Side-chain changes in a nanobody directed at a Eurybiavirus DUF7294 domain-containing protein

The target, a DUF7294 domain-containing protein from Eurybiavirus, has the sequence MLSLYNVLSILLMFYDEQETLEKVIVDIPSRTFTIVSDKGDTKKISCNPDQFMRVLEVVREMVPVTDVSYV

The starting binder, a 116-residue nanobody, has the sequence QVQLQESGGGLVQAGGSLRLSCVASGRSVSDLITVWFRQAPGKERKFVAAIQDRRTMYAESVKGRFTISRDNAKNTVHLQMNSLKPEDTAVYYCHSPDRYTDADYWGKGTQVTVSS

Modelled complex:
């Protein structure tokens, strides 16, 4: 089960001294988040149905709305 | 269990500074992800800043003005708020998710009011 701690930890990986989070792409049908940095690095998080809404809430609370897109 | 308590809020004029503290008990702050949120009256709670180890993340509206840091000796996370604006007026909450469970830990909040 994907914990809130693990989601936050993944988001923070893109905030070391050398890169920043550029956007989060939300794919609702596949329950997948793609996190993209300004250096082109990506991280993909796949969720089961129970976890998807929790992760989406975290993304919306932590990531500026202009940096979130839906596919 | 983890308990979080905020302090350092108050009334300050625009352009001023405040330093918030979030003291943890039950676990070391070095083992936590600590997040600051804020909520203005009648508005949704919004992300401000987060810290894990040496990694920090800031909301765009506070970058360059706010600094989150950790003091392991005092088991405390700080939010240094500089160049404060009336828009920063809110209750500021300290938050940490549990590493192994779905539990969330929240402080009771500290009021920050920035006047013109």
């Amino acid at each position: 089960m994907l914990s809130l701690y693990n989601v936050l930890s993944i988001l923070l990986m893109f905030y070391d001294e050398q890169e920043t989070l550029e956007k989060v792409i939300v794919d609702i049908p596949s329950r997948t988040f793609t996190i993209v940095s300004d250096k082109g690095d990506t991280k993909k998080i796949s969720c089961n149905p129970d976890q998807f809404m929790r992760v989406l809430e975290v993304v919306r609370e932590m990531v500026p709305v202009t940096d979130v897109s839906y596919v | 269990q983890v308990q979080l308590q905020e302090s350092g809020g108050g009334l300050v004029q625009a352009g001023g500074s405040l330093r918030l503290s979030c003291v943890a008990s039950g676990r070391s702050v070095s083992d936590l992800i600590t997040v600051w949120f804020r909520q203005a009256p009648g508005k949704e709670r919004k992300f401000v800043a987060a810290i894990q180890d040496r990694r920090t993340m800031y909301a765009e509206s506070v970058k360059g003005r706010f600094t989150i840091s950790r003091d392991n000796a005092k088991n405390t996370v700080h939010l240094q708020m500089n160049s404060l604006k009336p828009e920063d007026t809110a209750v500021y909450y300290c938050h940490s998710p549990d590493r192994y469970t779905d539990a969330d830990y929240w402080g009771k909040g500290t009021q920050v009011t920035v006047s013109s």

The site comprises the target's helical residues Leu4, Tyr5, Leu8, Ser9, Leu12, Tyr15, Arg54, Glu57, Arg60, Glu61 and Met62, with Asp16 and Glu17 in a loop. The binder meets it with its framework and all three variable loops (CDR1 to CDR3), numbered sequentially rather than by an antibody scheme. All structures and binding outcomes here are computed, not measured. Each design changes the binder and is compared with the parent sequence, the best up to that point.

The first design is p.Met57Ala + p.Asp104Pro. Met57 in CDR2 rests against target Tyr15 and Met62, while Asp104 in CDR3 grazes target Leu4. The variant is predicted to behave much like the parent sequence, which is retained. Ala57 keeps only Tyr15, and binder Asp102 trades its salt bridge with target Arg54 for a hydrogen bond to the Leu4 backbone. Losses and gains may cancel.

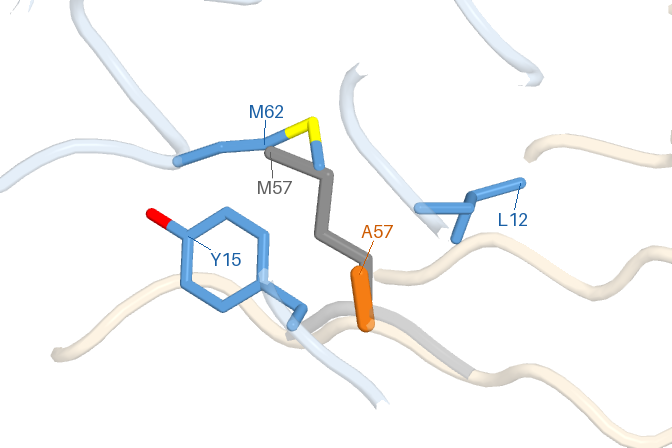
The p.Met57Ala change near target Leu12, Tyr15 and Met62, overlaid on the new pose, with the old side chain gray, the new orange and target residues blue. In every panel, a dashed line is a polar contact in that particular model; a bond that most other predictions lack is treated as absent in the text.

In p.Val35Leu + p.Thr56Ile, the outgoing Val35 in CDR1 just reaches target Leu8, and Thr56 in CDR2 skims target Leu12 and Tyr15. With these swapped in, the binder ends up stronger in the prediction and becomes the parent sequence. Leu35 contacts target Leu8 and Met62, and the Ile56 backbone hydrogen-bonds to that of Tyr15. The longer leucine plausibly fills a hydrophobic gap, although either change could contribute.

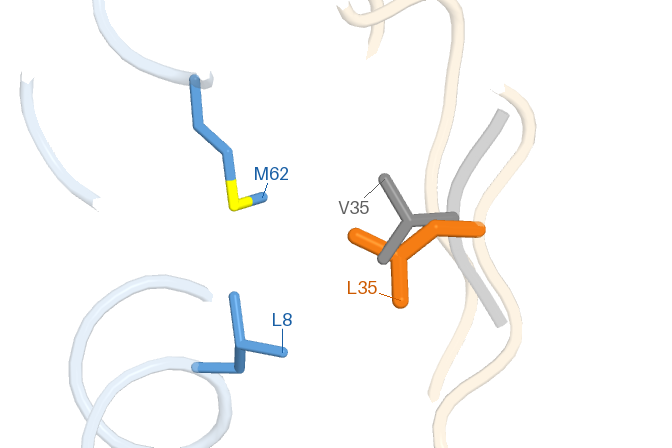
The p.Val35Leu change beside target Leu8 and Met62.

Next, p.Leu35Val + p.Met57Arg replaces the leucine touching target Leu8 and Met62 and the methionine touching Tyr15 and Met62. Affinity is estimated to be lower than that of the parent sequence, which stands. Val35 hardly reaches Leu8, and Arg57 contacts only target Leu12. Both positions lose Met62, suggesting poorer coverage of the nonpolar surface.

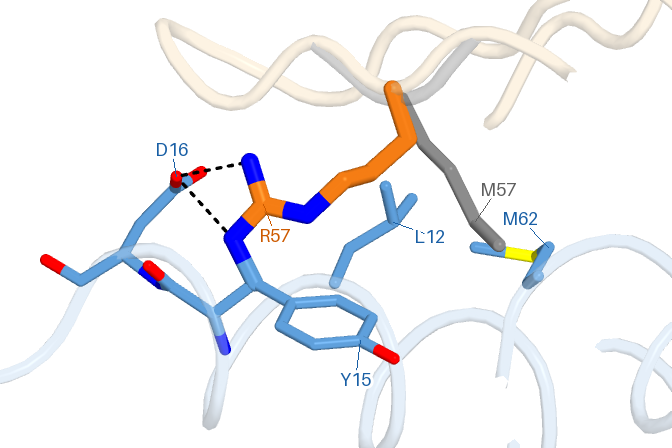
The p.Met57Arg change near target Leu12, Tyr15, Asp16 and Met62, overlaid on the new pose.

The design p.Leu35Phe + p.Arg99Ile alters the same leucine and CDR3's Arg99, which lies against target Tyr5. It produces far looser predicted binding and is discarded. No reliable pose emerges, so contacts cannot show whether the larger ring or the missing arginine is responsible.

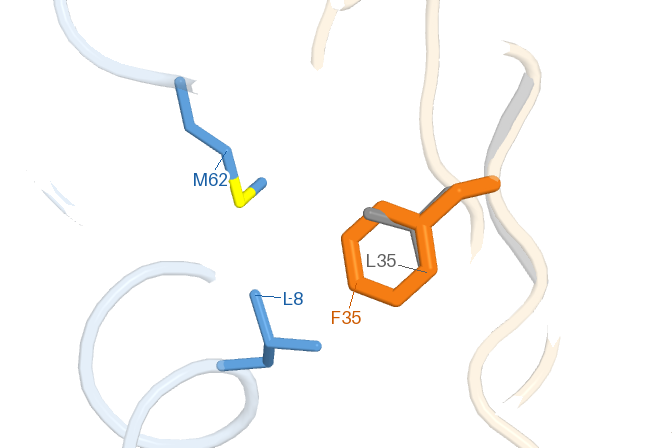
The p.Leu35Phe change, laid on the parent pose beside target Leu8 and Met62.

With p.Leu35Asp + p.Asp102Glu, the residues replaced are Leu35, again on target Leu8 and Met62, and CDR3's Asp102, now without a steady partner. The modelled hold on the target is much looser, and the design is dropped. Its placement is uncertain, but burying a carboxylate among hydrophobic side chains would probably be costly.

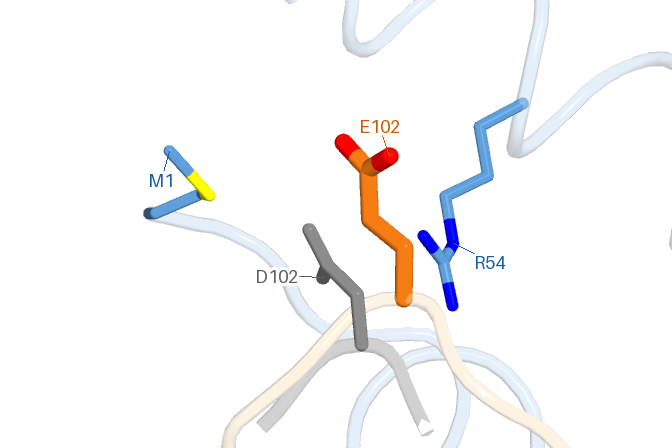
The p.Asp102Glu change, laid on the parent pose near target Met1 and Arg54.

The pair p.Met57Tyr + p.Asp104Glu revisits Met57, against target Tyr15 and Met62, and Asp104, marginally touching target Leu4 and Arg54. Predicted binding gets better, and this becomes the parent sequence. Tyr57 spans target Leu12, Tyr15, Asp16 and Met62 and hydrogen-bonds to the Leu12 backbone. Glu104 rests on Leu4 and forms a salt bridge with target Arg54, while framework Arg45 pairs with target Glu57. A broad ring and an acid with longer reach could both help.

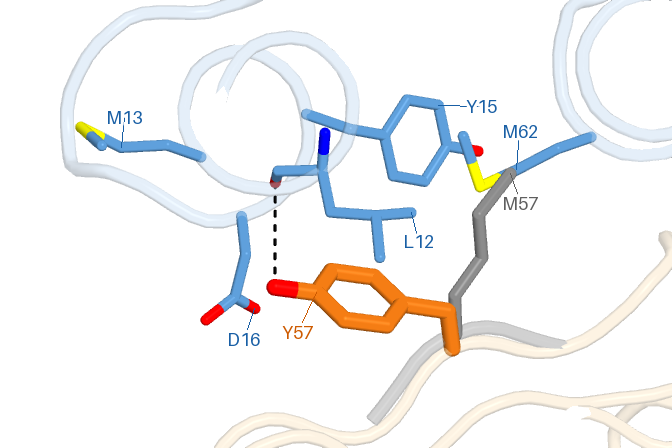
The p.Met57Tyr change among target Leu12, Met13, Tyr15, Asp16 and Met62, overlaid on the new pose.

In p.Arg54Thr + p.Ala103Gly, neither the binder's Arg54 in CDR2 nor its Ala103 in CDR3 has a steady target contact. The variant behaves computationally as an equivalent binder, so the parent sequence stays. The replacements also lack partners, which probably explains the tolerance, although binder Pro97 regains a contact with target Leu8.

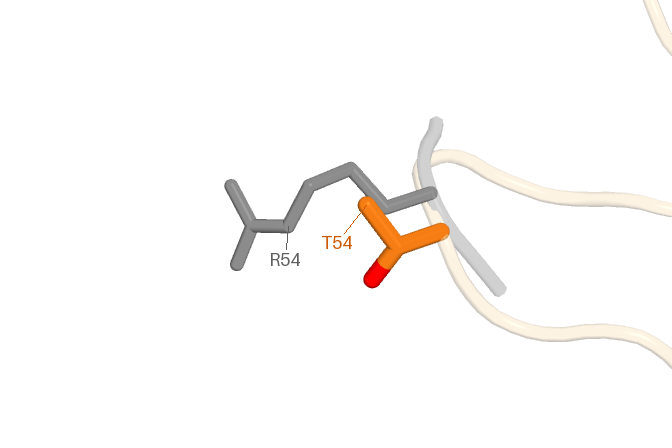
The binder's p.Arg54Thr change, with no target residue close enough to draw.

The design p.Tyr57Phe + p.Pro97Leu removes the hydroxyl from the ring lying across target Leu12, Tyr15, Asp16 and Met62, and replaces the CDR3 proline touching Leu4 and Tyr5. The binder ends up weaker in the model and is not kept. The pose shifts, with Phe57 lacking the hydrogen bond and the Asp16 contact, while Leu97 adds target Leu8. The hydroxyl, the proline's rigidity or both may matter more than that extra packing.

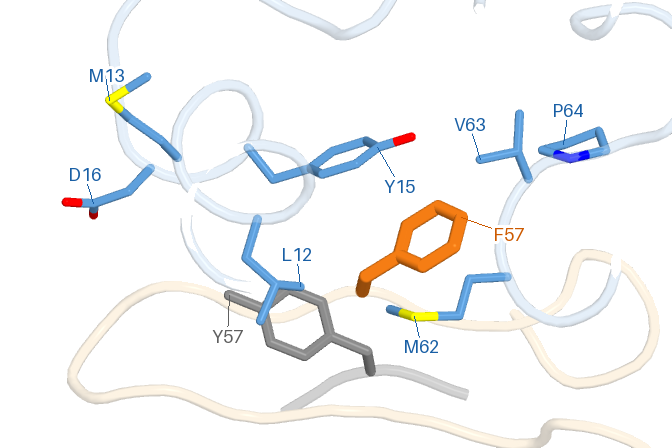
The p.Tyr57Phe change, with target residues including Leu12, Tyr15, Asp16 and Met62.

For p.Leu35Met + p.Pro97Gly, the old leucine contacts target Leu8, and the proline contacts Leu4 and Tyr5. Estimated affinity falls far below that of the parent sequence, which remains. There is no dependable pose to inspect. Both replacements are more flexible, and glycine may loosen CDR3 while removing its nonpolar contact.

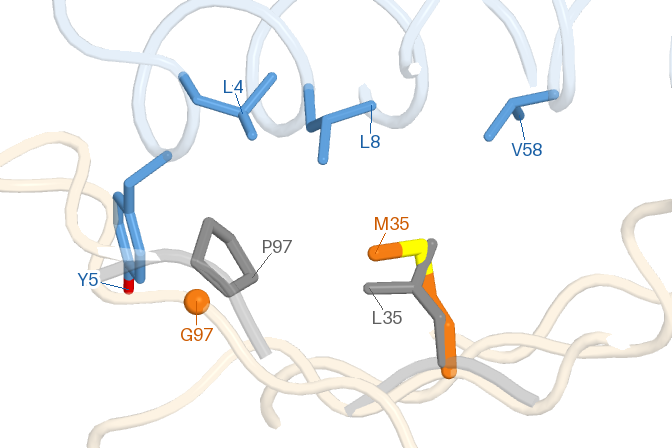
The p.Pro97Gly and p.Leu35Met changes, laid on the parent pose near target Leu4, Tyr5, Leu8 and Val58.

Both changes in p.Pro97Phe + p.Arg99Phe concern target Tyr5, which Pro97 touches along with Leu4, and which Arg99 both touches and hydrogen-bonds. They produce much looser computed binding and are set aside. The complex cannot be modelled with confidence; two bulky rings may crowd this helix, and neither can replace arginine's hydrogen bond.

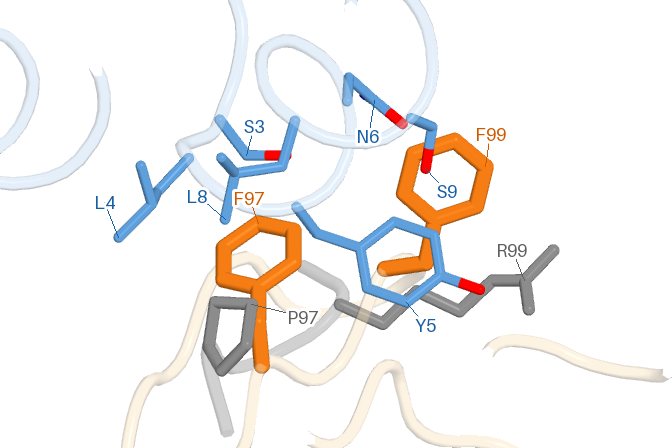
The p.Pro97Phe and p.Arg99Phe changes, laid on the parent pose near target Leu4, Tyr5, Leu8 and Ser9.

In CDR2, p.Arg55Asn + p.Tyr57Lys replaces an arginine salt-bridged to target Asp16 and the tyrosine covering Leu12, Tyr15, Asp16 and Met62. The predicted hold is looser, leaving the parent sequence in place. Asn55 touches target Leu12, while Lys57 hydrogen-bonds to Tyr15 and keeps Met62. Neither engages Asp16, a likely cost alongside several lost framework contacts.

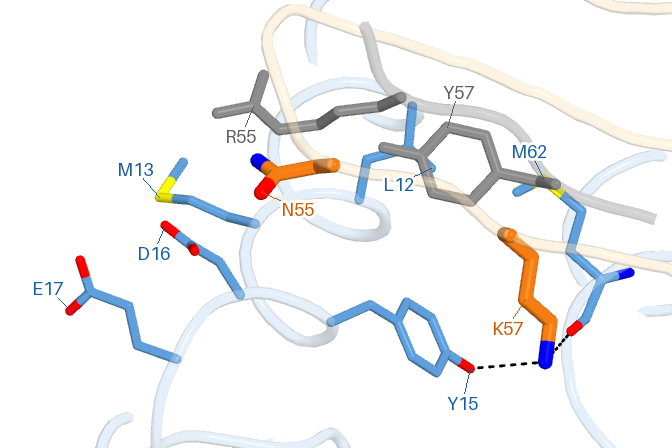
The p.Tyr57Lys and p.Arg55Asn changes, with target residues including Leu12, Tyr15, Asp16 and Met62.

The design p.Pro97Leu + p.Thr101Phe changes the proline on target Leu4 and Tyr5 and a CDR3 threonine that brushes target Ser3. Modelled binding gets much worse, and neither change is kept. Leu97 again adds Leu8, but Phe101 finds no steady partner. The pose shifts and framework contacts with target Glu57 and Glu61 are lost. Both Leu97 designs move, suggesting that proline helps position the binder.

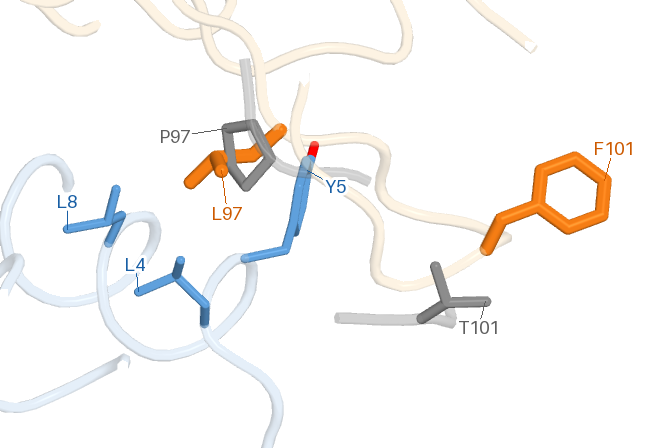
The p.Pro97Leu and p.Thr101Phe changes near target Leu4, Tyr5 and Leu8, overlaid on the new pose.

Two CDR3 acids are altered in p.Asp98Val + p.Glu104Asp. Asp98 grazes target Tyr5, while Glu104 touches Leu4 and pairs with target Arg54. The variant is predicted to be a severely compromised binder and is rejected. No trustworthy pose results. The shorter Asp104 may reach the arginine poorly, but earlier parents tolerate it, so Val98 may also disturb the loop.

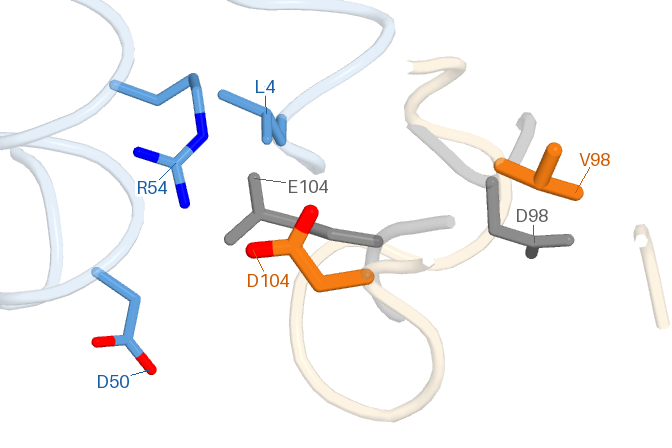
The p.Glu104Asp and p.Asp98Val changes, laid on the parent pose near target Leu4, Asp50 and Arg54.

The pair p.Arg54Thr + p.Ile56Thr changes two CDR2 residues that currently lack steady contacts, restoring the original threonine at 56. The binder ends up stronger by prediction and becomes the parent sequence. Neither threonine engages the target, and the only gain is binder Pro97 touching target Leu8. That also occurs in the earlier, neutral Thr54 design, so contacts do not explain the improvement.

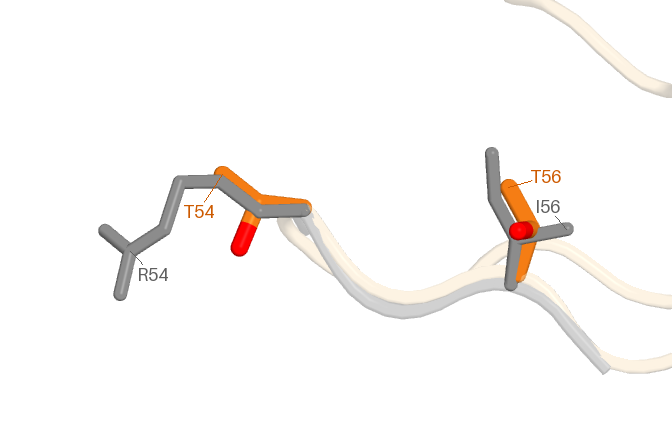
The binder's p.Ile56Thr and p.Arg54Thr changes, overlaid on the new pose, with no target residue close enough to draw.

In p.Ile33Pro + p.Arg99Lys, both outgoing residues, Ile33 in CDR1 and Arg99 in CDR3, lean on target Tyr5. Affinity is estimated to be far lower than that of the parent sequence, which is retained. No convincing pose is found. Proline may distort CDR1, and lysine keeps the charge but lacks arginine's flat guanidinium group.

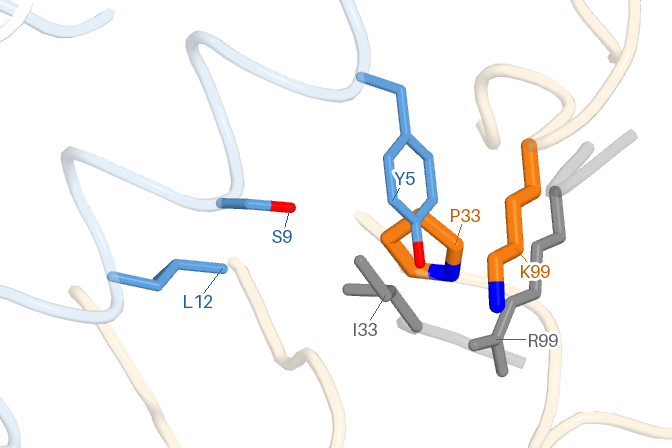
The p.Ile33Pro and p.Arg99Lys changes near target Tyr5, Ser9 and Leu12.

The design p.Leu35Phe + p.Tyr58Val replaces the leucine on target Leu8 and a tyrosine at the end of CDR2 that skims target Tyr15. It produces tighter predicted binding and is adopted as the parent sequence. Phe35 reaches target Leu8, Leu12 and Met62, while Val58 stays peripheral. The ring probably fills the hydrophobic patch more completely, though it is not tested alone. Its earlier setback may therefore reflect the accompanying p.Arg99Ile or the different parent.

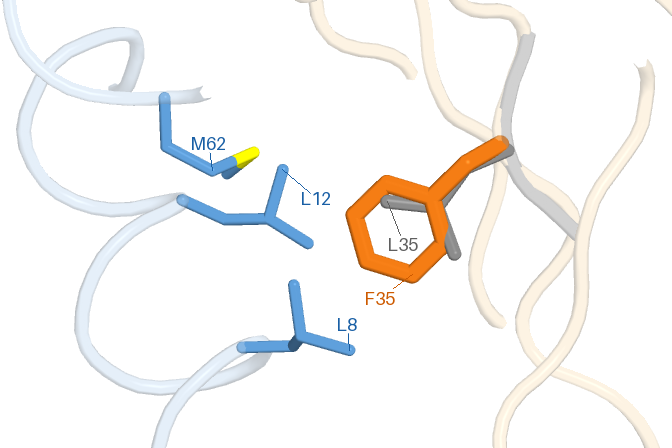
The p.Leu35Phe change beside target Leu8, Leu12 and Met62.

With p.Tyr57His + p.Arg99Tyr, the old tyrosine touches target Leu12, Tyr15 and Asp16, and the arginine touches Tyr5. The computed hold is far looser, and the parent sequence stands. His57 retains Leu12 and Tyr15 but loses Asp16, while Tyr99 still contacts Tyr5. The smaller ring at 57 may fall short, and the lost charge at 99 may also count.

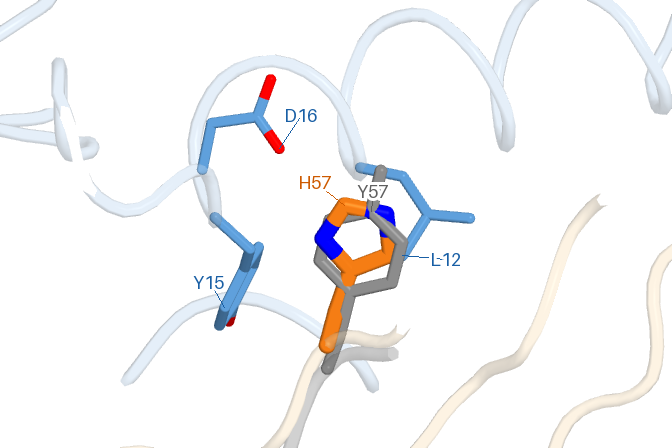
The p.Tyr57His change beside target Leu12, Tyr15 and Asp16.

The design p.Ile33Leu + p.Tyr57His replaces the isoleucine on target Tyr5 and, again, the tyrosine across Leu12, Tyr15 and Asp16. Predicted binding gets much worse, and the changes are dropped. Leu33 adds target Leu8 and His57 hydrogen-bonds to the Leu12 backbone, but both His57 and binder Arg55 lose Asp16. Histidine is common to this design and the previous one, making it the likelier cause.

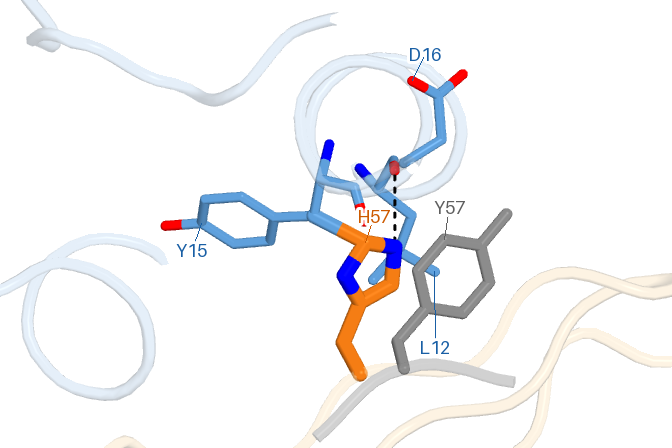
The p.Tyr57His change with target Leu12, Tyr15 and Asp16.

The best design overall carries p.Val35Phe + p.Arg54Thr + p.Met57Tyr + p.Tyr58Val + p.Asp104Glu relative to the start. It is predicted to bind far better, with a confidently modelled interface, and has the sequence QVQLQESGGGLVQAGGSLRLSCVASGRSVSDLITFWFRQAPGKERKFVAAIQDTRTYVAESVKGRFTISRDNAKNTVHLQMNSLKPEDTAVYYCHSPDRYTDAEYWGKGTQVTVSS

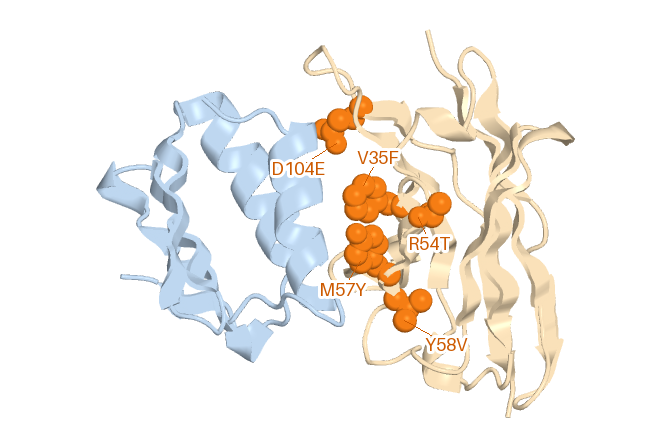
The final complex, with the target pale blue, the binder pale orange and side chains that differ from the start as orange spheres.

The predictions favor a large hydrophobic residue at binder position 35, facing target Leu8, Leu12 and Met62, with framework Phe37 and Phe47 alongside. They favor tyrosine at 57, covering target Leu12 and Tyr15 and reaching Asp16. Complementary charges surround this core: binder Arg55 pairs with target Asp16, Glu104 with Arg54, Glu44 with Arg60, and Arg45 with Glu57 and Glu61, although the framework pairs are never varied.

Around target Tyr5, the predictions favor keeping binder Ile33, Pro97 and Arg99. Every design altering them fares worse, though always with a second change present. Binder positions 54, 56 and 58 contribute little direct contact and accept small side chains. The choices to avoid, on this computed evidence, are a small or charged residue at 35, a basic residue or histidine at 57, and extra bulk or flexibility in place of Pro97.